# Fitting a minibinder to a MarR-type protein

The surface this binder covers is mostly helical, a mix of oily and aromatic side chains with polar and charged ones among them. It belongs to an HTH marR-type domain-containing protein, and the binder is a 65-residue chain with four helices. Nothing here is measured in a lab: the structures and the effect of each change are computed predictions.

Target sequence: MEKYKSIDHQLRATWQTVAKMYNEQAVKHDSTMATAFVLLNIDKVKGTPSTALGPLMGMEPTSLSRILKNMEDKGAISREKNPEDGRSVIIKLTAYGKEMRAISKGHVIQFNDTVMHHVTEKDLEGFFKVTSAINKLIATKEIYKEISKKAV

Starting binder: SEKIEELMFQNFILALEAVTGEKVDPEKVRKFFKERGILPKMLFLYAFFLFKGKLAKKFVRFVEN

Structure prediction before any mutation:
């Protein structure tokens, strides 16, 4: 039968197509979703200490260092001394980095606006009500609360 | 609309609580997103990276710090 007959299969399938689309858009701008995520986590005004970015992104220091070096080589970020912590530098967006961030932000907004334009507000509210209910039932551990009684 | 965006944000908070098993202060998350110009429409990117293993817990603890 159809692999899309369940809620969880549909969630997985749709998530993967959206993620593939975003990555294809990032590639057109000589970028990746990981680079876009770094750009979003840098404070626009104050910058962000290099030691804070790893934990925020869940990246190994060497992987993050490689991404940051590539961004610096492309002129998207700069490094300044961190007066409060000599172990780190402050990562700041350059004018070009702010432009790359704005492009990445625009792609995500455009996806959402396009989808919202092609469905009714009622259906969209229904979608978020269903997804909220799923998350709440999981958080409260209601999904399997009574099933063990029936299975025995 | 602002109603849909609020639903997006509240759904993200519920997802954080579901994944971490911890209570999440939505106002601290709002502040973090405001400081970075992160809109509810952008939360897919956060979900894609953040909801792997223990990364959501690190995010919550960082934001609440």
């Amino acid at each position: 039968m159809e692999k899309y007959k369940s809620i969880d299969h549909q969630l997985r399938a749709t998530w993967q197509t959206v993620a593939k689309m975003y990555n294809e858009q990032a590639v057109k701008h000589d970028s990746t979703m990981a680079t876009a995520f770094v750009l979003l986590n840098i404070d626009k005004v104050k910058g962000t200490p290099s030691t804070a970015l790893g934990p925020l992104m869940g990246m190994e220091p060497t992987s993050l260092s490689r991404i940051l070096k590539n961004m610096e080589d492309k002129g998207a970020i700069s490094r300044e001394k961190n007066p409060e912590d000599g172990r780190s530098v402050i990562i700041k967006l350059t004018a070009y980095g702010k432009e790359m961030r704005a492009i990445s932000k625009g792609h995500v907004i455009q996806f959402n606006d396009t989808v919202m334009h092609h469905v009714t507000e009622k259906d969209l509210e229904g979608f978020f009500k269903v997804t909220s209910a799923i998350n709440k039932l999981i958080a409260t551990k209601e999904i399997y609360k009574e099933i063990s009684k029936k299975a025995v | 609309s602002e109603k849909i965006e609020e639903l997006m944000f509240q759904n993200f908070i519920l997802a954080l609580e579901a994944v971490t098993g911890e209570k999440v202060d939505p106002e601290k998350v709002r502040k973090f997103f405001k400081e970075r110009g992160i809109l509810p429409k952008m939360l897919f990117l956060y979900a894609f990276f953040l909801f792997k293993g223990k990364l959501a817990k690190k995010f919550v603890r960082f934001v609440e710090n």

Each variant is built from, and compared with, the working design, meaning the best so far. Mutations are always in the binder, and target residues are marked as such.

## 1. Positions 41, 47 and 55

Tyrosine goes in place of Lys41, threonine in place of Ala47 and glutamate in place of Leu55. Lys41 lies against target Asn112 and forms a salt bridge with target Asp113. Leu55 touches target Gly58, and Ala47 has no steady partner.

This variant shows no change in predicted affinity and is set aside. Tyr41 gives up the salt bridge but packs against target Asn112 and Met116, perhaps an even trade. Glu55 keeps the old contact, and Thr47 makes none.

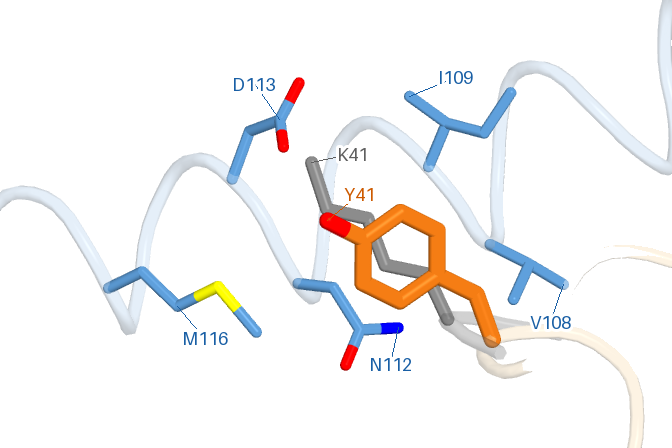
Tyrosine (orange) in place of Lys41 (gray), with target residues in blue, including Asn112, Asp113 and Met116. These views use one predicted model apiece and draw its polar contacts as dashes; the description keeps to bonds found in a majority of the models.

## 2. Positions 14, 32, 46 and 62

Asparagine goes in place of Leu14, valine in place of Phe32, leucine in place of Tyr46 and proline in place of Phe62. Leu14 touches target Ser132, and both phenylalanines rest on target Leu56. Tyr46 meets target Phe37 and hydrogen-bonds to target Asn41.

The complex is predicted to form less readily, so the working design stands. Asn14 hydrogen-bonds to target Ser132, but the other new residues lose steady contact. Removing the aromatic rings probably costs packing, and proline may disturb helix 4.

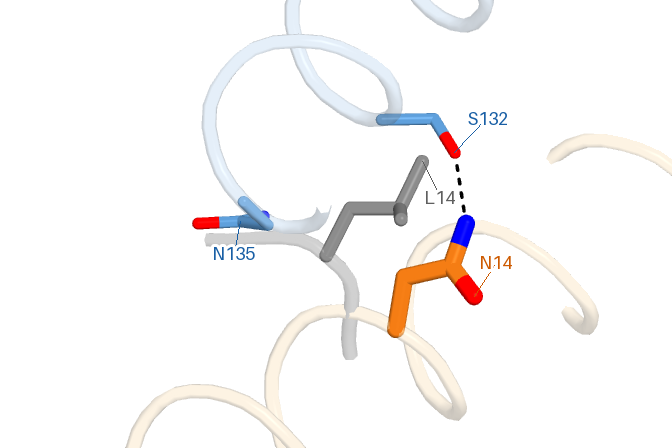
Asparagine in place of Leu14, with target Ser132 and Asn135.

## 3. Positions 18, 38 and 47

Valine goes in place of both Ala18 and Ala47, and glutamate in place of Ile38. Ala18 sits against target Asn135, Ile138 and Ala139. Ile38 grazes target Leu40, while Ala47 has no steady contact.

In predicted binding, this is a step backward and is dropped. Glu38 forms salt bridges with target Lys44, Arg101 and Lys105, but the binder shifts. Backbone hydrogen bonds to target Arg101 and Lys105 disappear, and Val18 loses target Asn135. The new charge pairs may not repay the disturbed fit.

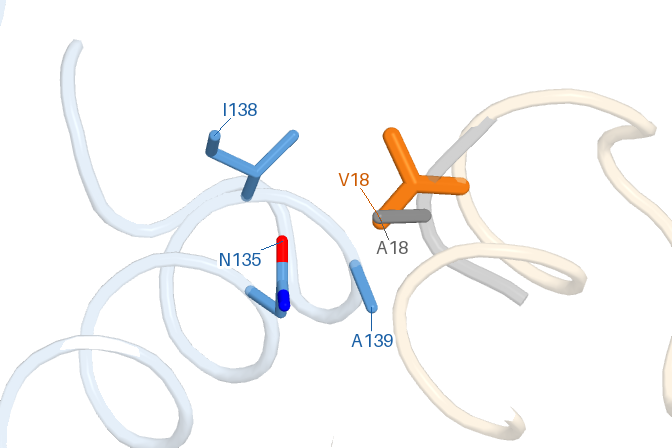
Valine in place of Ala18, with target Asn135, Ile138 and Ala139.

## 4. Positions 42, 48 and 58

Isoleucine goes in place of both Met42 and Phe48, and arginine in place of Lys58. On helix 3, Met42 contacts target Leu40, Lys105 and Val108, and Phe48 contacts target Trp15 and Met33. Lys58 only brushes target Pro55.

The binder is likely neither tighter nor looser in the model, and the mutations are not kept. Ile42 trades target Leu40 for Ile109, Ile48 holds only target Trp15, and Arg58 stays marginal. Both isoleucines preserve an oily surface, which may explain the tolerance.

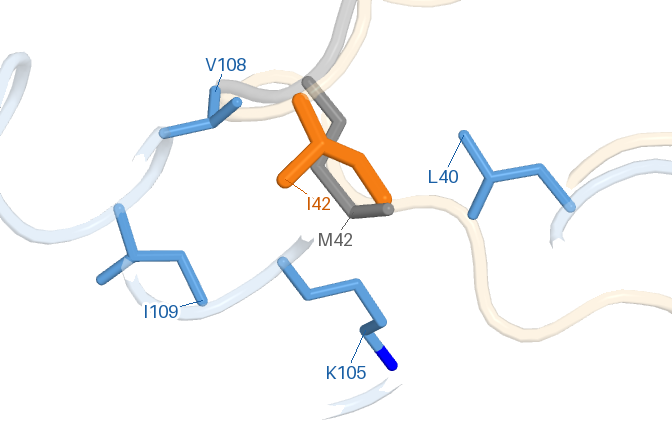
Isoleucine in place of Met42, with target Leu40, Lys105, Val108 and Ile109.

## 5. Positions 15 and 48

Glycine goes in place of Ala15, which grazes target Asn135, and tyrosine in place of Phe48, which lies against target Trp15 and Met33.

The variant gains predicted affinity and becomes the working design. Both new residues keep the old partners. Elsewhere, binder Leu14 reaches target Lys136 and binder Phe44 reaches target Met33. A subtle repacking may be responsible, but the contacts offer no clear explanation.

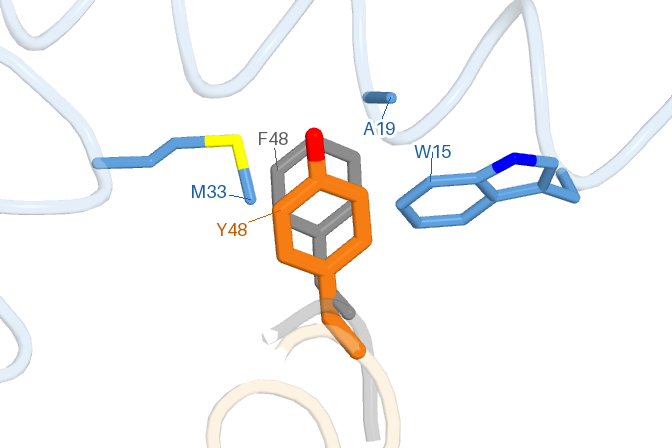
Tyrosine in place of Phe48, with target Trp15, Ala19 and Met33.

## 6. Positions 1 and 7

Lysine goes in place of Ser1, which hydrogen-bonds to target Glu121, and tryptophan in place of Leu7, which contacts target Glu125 and Phe128.

With these mutations the modelled complex forms less readily, and neither is kept. Trp7 has the same partners as leucine, Lys1 has none, and binder Lys3 loses its salt bridge to target Glu125. The start of helix 1 may be less well anchored.

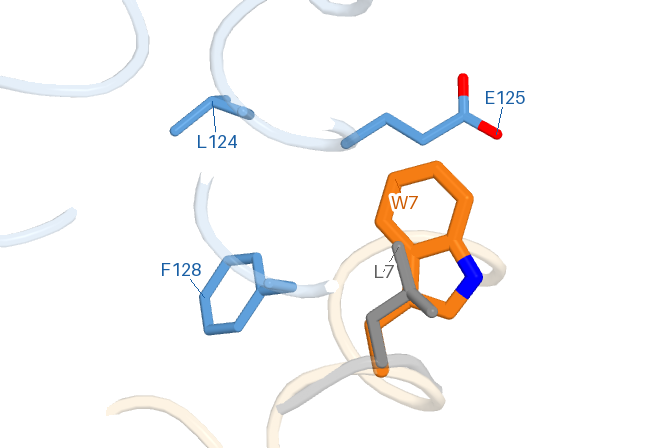
Tryptophan in place of Leu7, with target Leu124, Glu125 and Phe128.

## 7. Positions 11, 14, 39 and 41

Serine goes in place of Asn11, aspartate in place of Leu14, proline in place of Leu39 and histidine in place of Lys41. Asn11 hydrogen-bonds to target Thr131 and Asn135, and Leu14 touches target Ser132 and Lys136. Leu39 skims target Lys105 and Ile109, while Lys41 engages target Asn112 and Asp113.

For predicted binding this is an improvement, and all four mutations carry forward. Ser11 settles against target Phe128, Pro39 against target Lys105, and His41 against target Ile109 and Asn112. Asp14 hydrogen-bonds to target Ser132 beside target Lys136, a plausible home for a negative charge. Binder Ser1 lets go of target Glu121. Closer packing may outweigh the lost polar bonds, though no single mutation can take the credit.

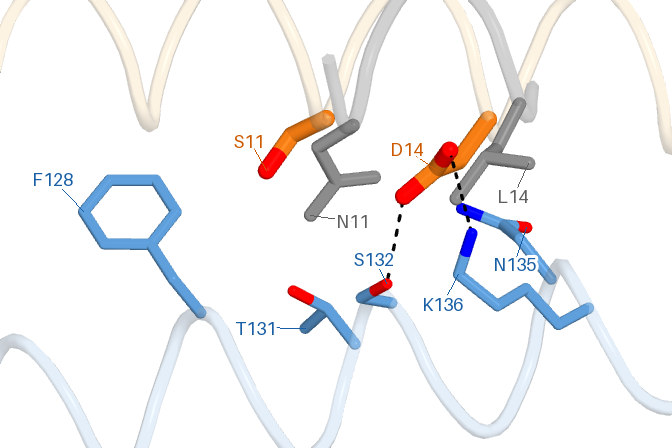
Serine in place of Asn11 and aspartate in place of Leu14, with target Phe128, Ser132 and Lys136.

## 8. Positions 44 and 45

Asparagine goes in place of Phe44 and glutamate in place of Leu45. Phe44 nestles against target Trp15, Tyr22 and Val108, and Leu45 against target Met33, Ala36 and Phe37.

The binder is expected to be far looser, and the variant is discarded. The model cannot place it reliably, so there are no new contacts to read. Burying polar groups in this oily patch would strip them of water with little in return, a likely cause.

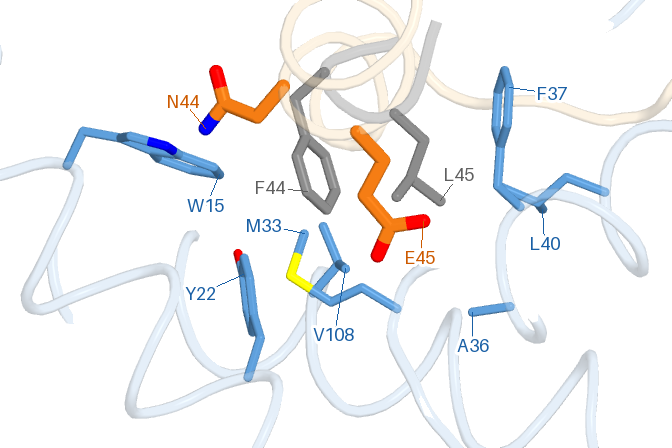
Asparagine in place of Phe44 and glutamate in place of Leu45, with target Trp15, Tyr22, Met33 and Phe37.

## 9. Positions 2, 7 and 19

Lysine goes in place of Glu2, tryptophan in place of Leu7 and alanine in place of Val19. Only Leu7 steadily touches the target, now at Phe128 alone.

Predicted affinity rises, and this becomes the working design. Trp7 spreads across target Leu124, Glu125 and Phe128, while Lys2 and Ala19 make no steady contact. The broad ring plausibly helps, but it also featured in the setback of variant 6, so its value may depend on the surrounding sequence.

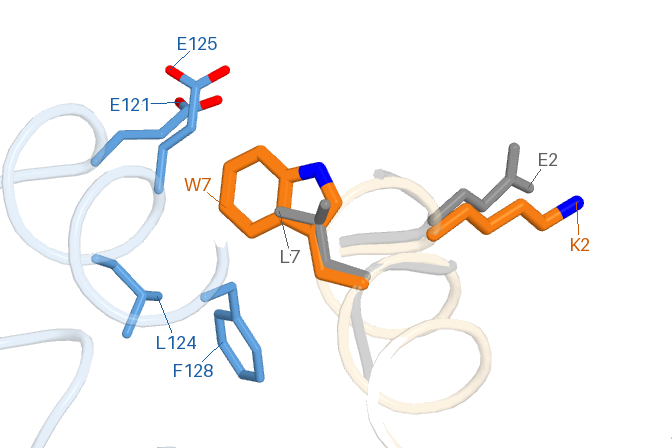
Tryptophan in place of Leu7 and lysine in place of Glu2, with target Glu121, Leu124, Glu125 and Phe128.

## 10. Positions 8, 44, 46 and 50

Arginine goes in place of Met8, methionine in place of Phe44, lysine in place of Tyr46 and alanine in place of Leu50. The old residues cover, respectively, target Asn112 and Phe128, the target's Trp15 patch, target Phe37 and Asn41, and target Met57.

The complex is predicted to form far less readily, so the working design holds. No dependable arrangement emerges. Putting charges against aromatic rings while reducing nonpolar packing probably undermines several sites at once.

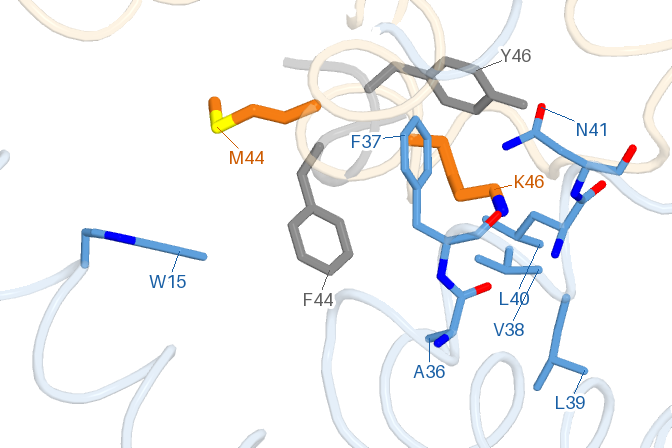
Lysine in place of Tyr46 and methionine in place of Phe44, overlaid on the earlier design's pose near target Trp15, Phe37 and Asn41.

## 11. Positions 41, 42 and 44

Phenylalanine goes in place of His41, glutamine in place of Met42 and isoleucine in place of Phe44. His41 contacts target Ile109 and Asn112, Met42 contacts target Leu40, Lys105 and Val108, and Phe44 contacts target Trp15, Tyr22 and Val108.

In modelled binding this is a large step backward, and it is not adopted. The binder's position becomes uncertain. Since an earlier design tolerates tyrosine at 41 and isoleucine at 42, the likelier culprits are the polar Gln42 and the missing ring at 44.

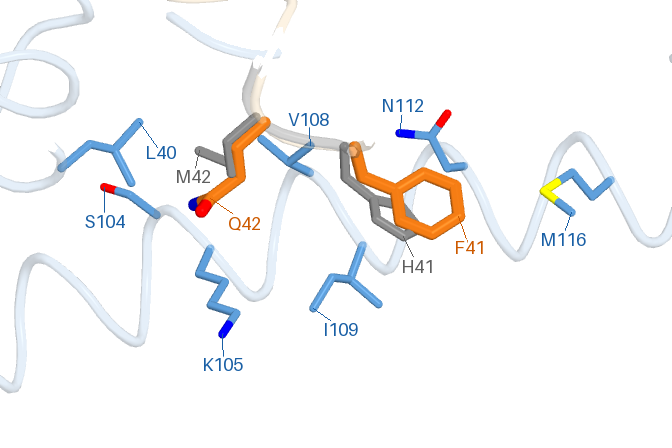
Glutamine in place of Met42 and phenylalanine in place of His41, with target Leu40, Val108, Ile109 and Asn112.

## 12. Positions 39 and 45

Glutamine goes in place of Pro39, a loop residue resting on target Lys105, and lysine in place of Leu45, which faces target Met33, Ala36 and Phe37.

The prediction is a much looser binder with no trustworthy placement, and the variant is dropped. Together with variant 8, this suggests that the patch facing position 45 resists either charge, although losing the proline may contribute.

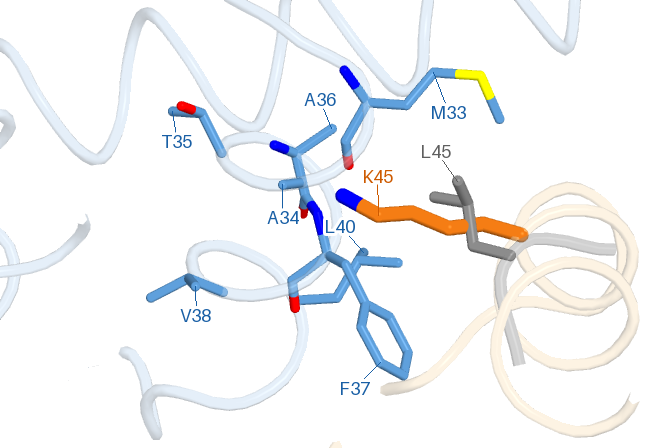
Lysine in place of Leu45, overlaid on the earlier design's pose near target Met33, Ala36 and Phe37.

## 13. Positions 8, 37 and 44

Leucine goes in place of Met8, aspartate in place of Gly37 and isoleucine in place of Phe44. Met8 touches target Asn112 and Phe128, Gly37 skims target Arg101 and Lys105, and Phe44 occupies the patch around target Trp15.

The variant suffers a large loss in predicted affinity and is set aside. Its docking is unresolved. Isoleucine is oily but may not substitute for a flat ring, and the loop may need glycine's flexibility.

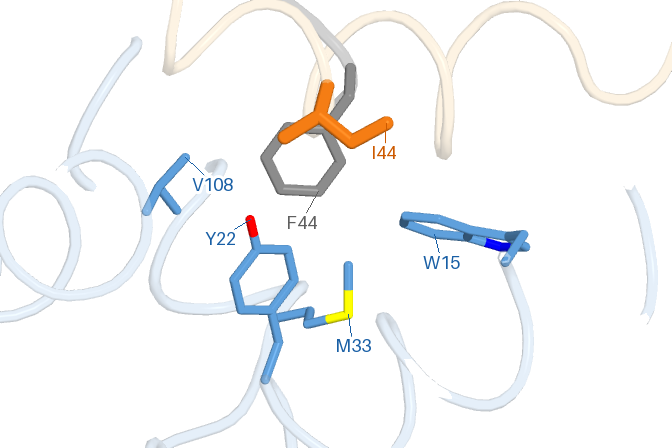
Isoleucine in place of Phe44, with target Trp15, Tyr22, Met33 and Val108.

## 14. Positions 1 and 26

Lysine goes in place of both Ser1 and Pro26, neither of which steadily touches the target in the working design.

The modelled complex forms about as readily, and the working design is unchanged. Neither lysine finds a partner. Unlike in variant 6, Ser1 has no hydrogen bond to lose, which may be why replacing it matters little.

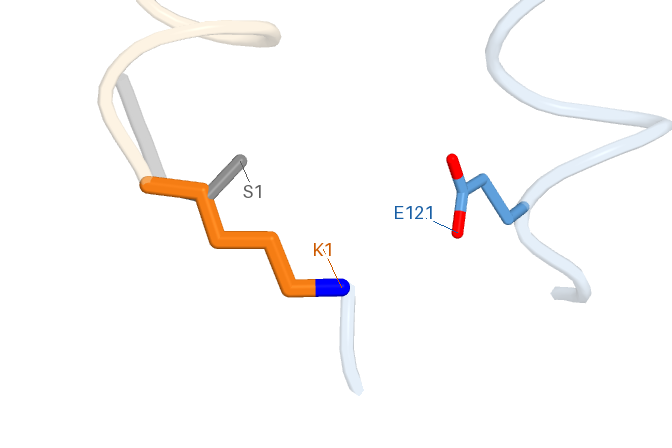
Lysine in place of Ser1, with target Glu121.

## 15. Positions 15, 44, 45 and 49

Tyrosine goes in place of Gly15, isoleucine in place of Phe44, asparagine in place of Leu45 and valine in place of Phe49. Gly15 grazes target Asn135. The other three cover the oily surface that includes target Trp15, Met33 and Phe37, with Phe49 also reaching target Ala34 and Met59.

Predicted binding takes a large step backward, and nothing carries forward. The model settles on no reliable complex. Helix 3 probably loses too much hydrophobic bulk, and Tyr15 may crowd the target.

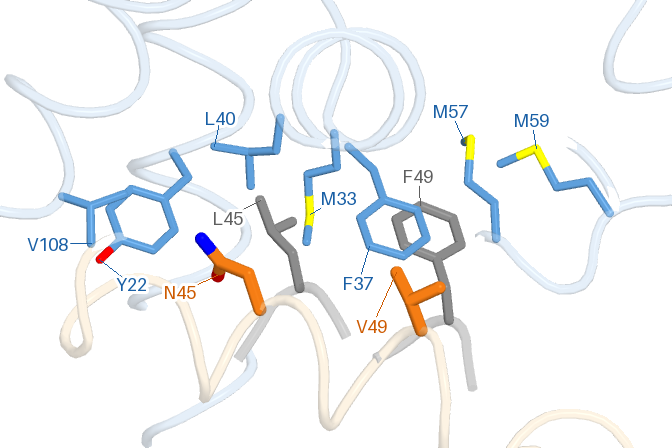
Valine in place of Phe49 and asparagine in place of Leu45, overlaid on the earlier design's pose near target Met33, Phe37 and Met59.

## 16. Positions 14 and 32

Serine goes in place of Asp14, which hydrogen-bonds to target Ser132 and touches target Lys136. Threonine goes in place of Phe32, which rests on target Leu56.

The binder is expected to be far looser, with no credible placement, and both mutations are dropped. As in variant 2, positions 14 and 32 change together, so their effects cannot be separated. Losing either the charge or the ring could matter, and the ring may also support the binder's fold.

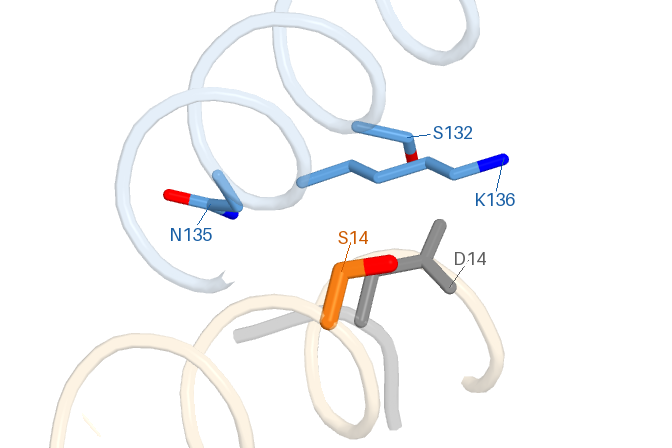
Serine in place of Asp14, with target Ser132, Asn135 and Lys136.

## The resulting design

The best design is variant 9, which also carries the mutations of variants 5 and 7. Its predicted binding is far better than that of the starting binder, and its interface is modelled with confidence.

Final binder: SKKIEEWMFQSFIDGLEAATGEKVDPEKVRKFFKERGIPPHMLFLYAYFLFKGKLAKKFVRFVEN

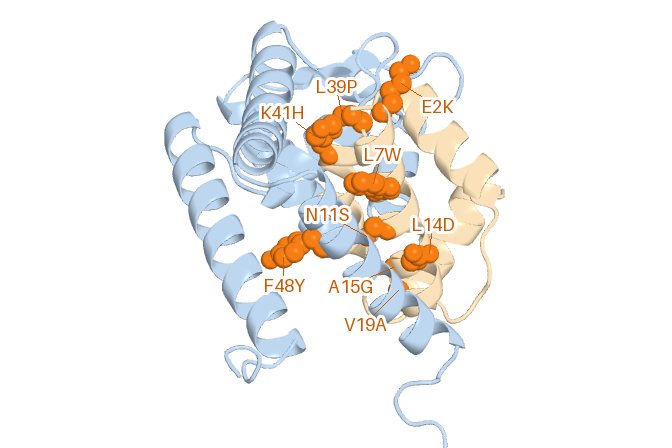
The whole final complex, with the target pale blue, the binder pale orange and the side chains that differ from the start as orange spheres.

## What this target wants

The predictions favor a hydrophobic helix 3: an aromatic ring at binder position 44 against target Trp15 and Tyr22, and leucine at 45 and phenylalanine at 49 against target Met33 and Phe37. They also favor a nonpolar residue at 42, tyrosine at 46 to bond with target Asn41, and tyrosine at 48 beside target Trp15. Pro39 and His41 fit the neighboring target helix.

On helix 1, the favored combination is Trp7, Met8 and a small Ser11 around target Phe128, Asp14 beside target Ser132 and Lys136, and small residues at 15 and 18. Binder Phe32 and Phe62 cover target Leu56.

The predictions argue against polar or charged residues at 44 and 45, against giving up the rings at 32, 44 and 46, and against adding salt bridges at the expense of fit. Because every variant combines mutations, these preferences remain inferences, best supported where several variants agree.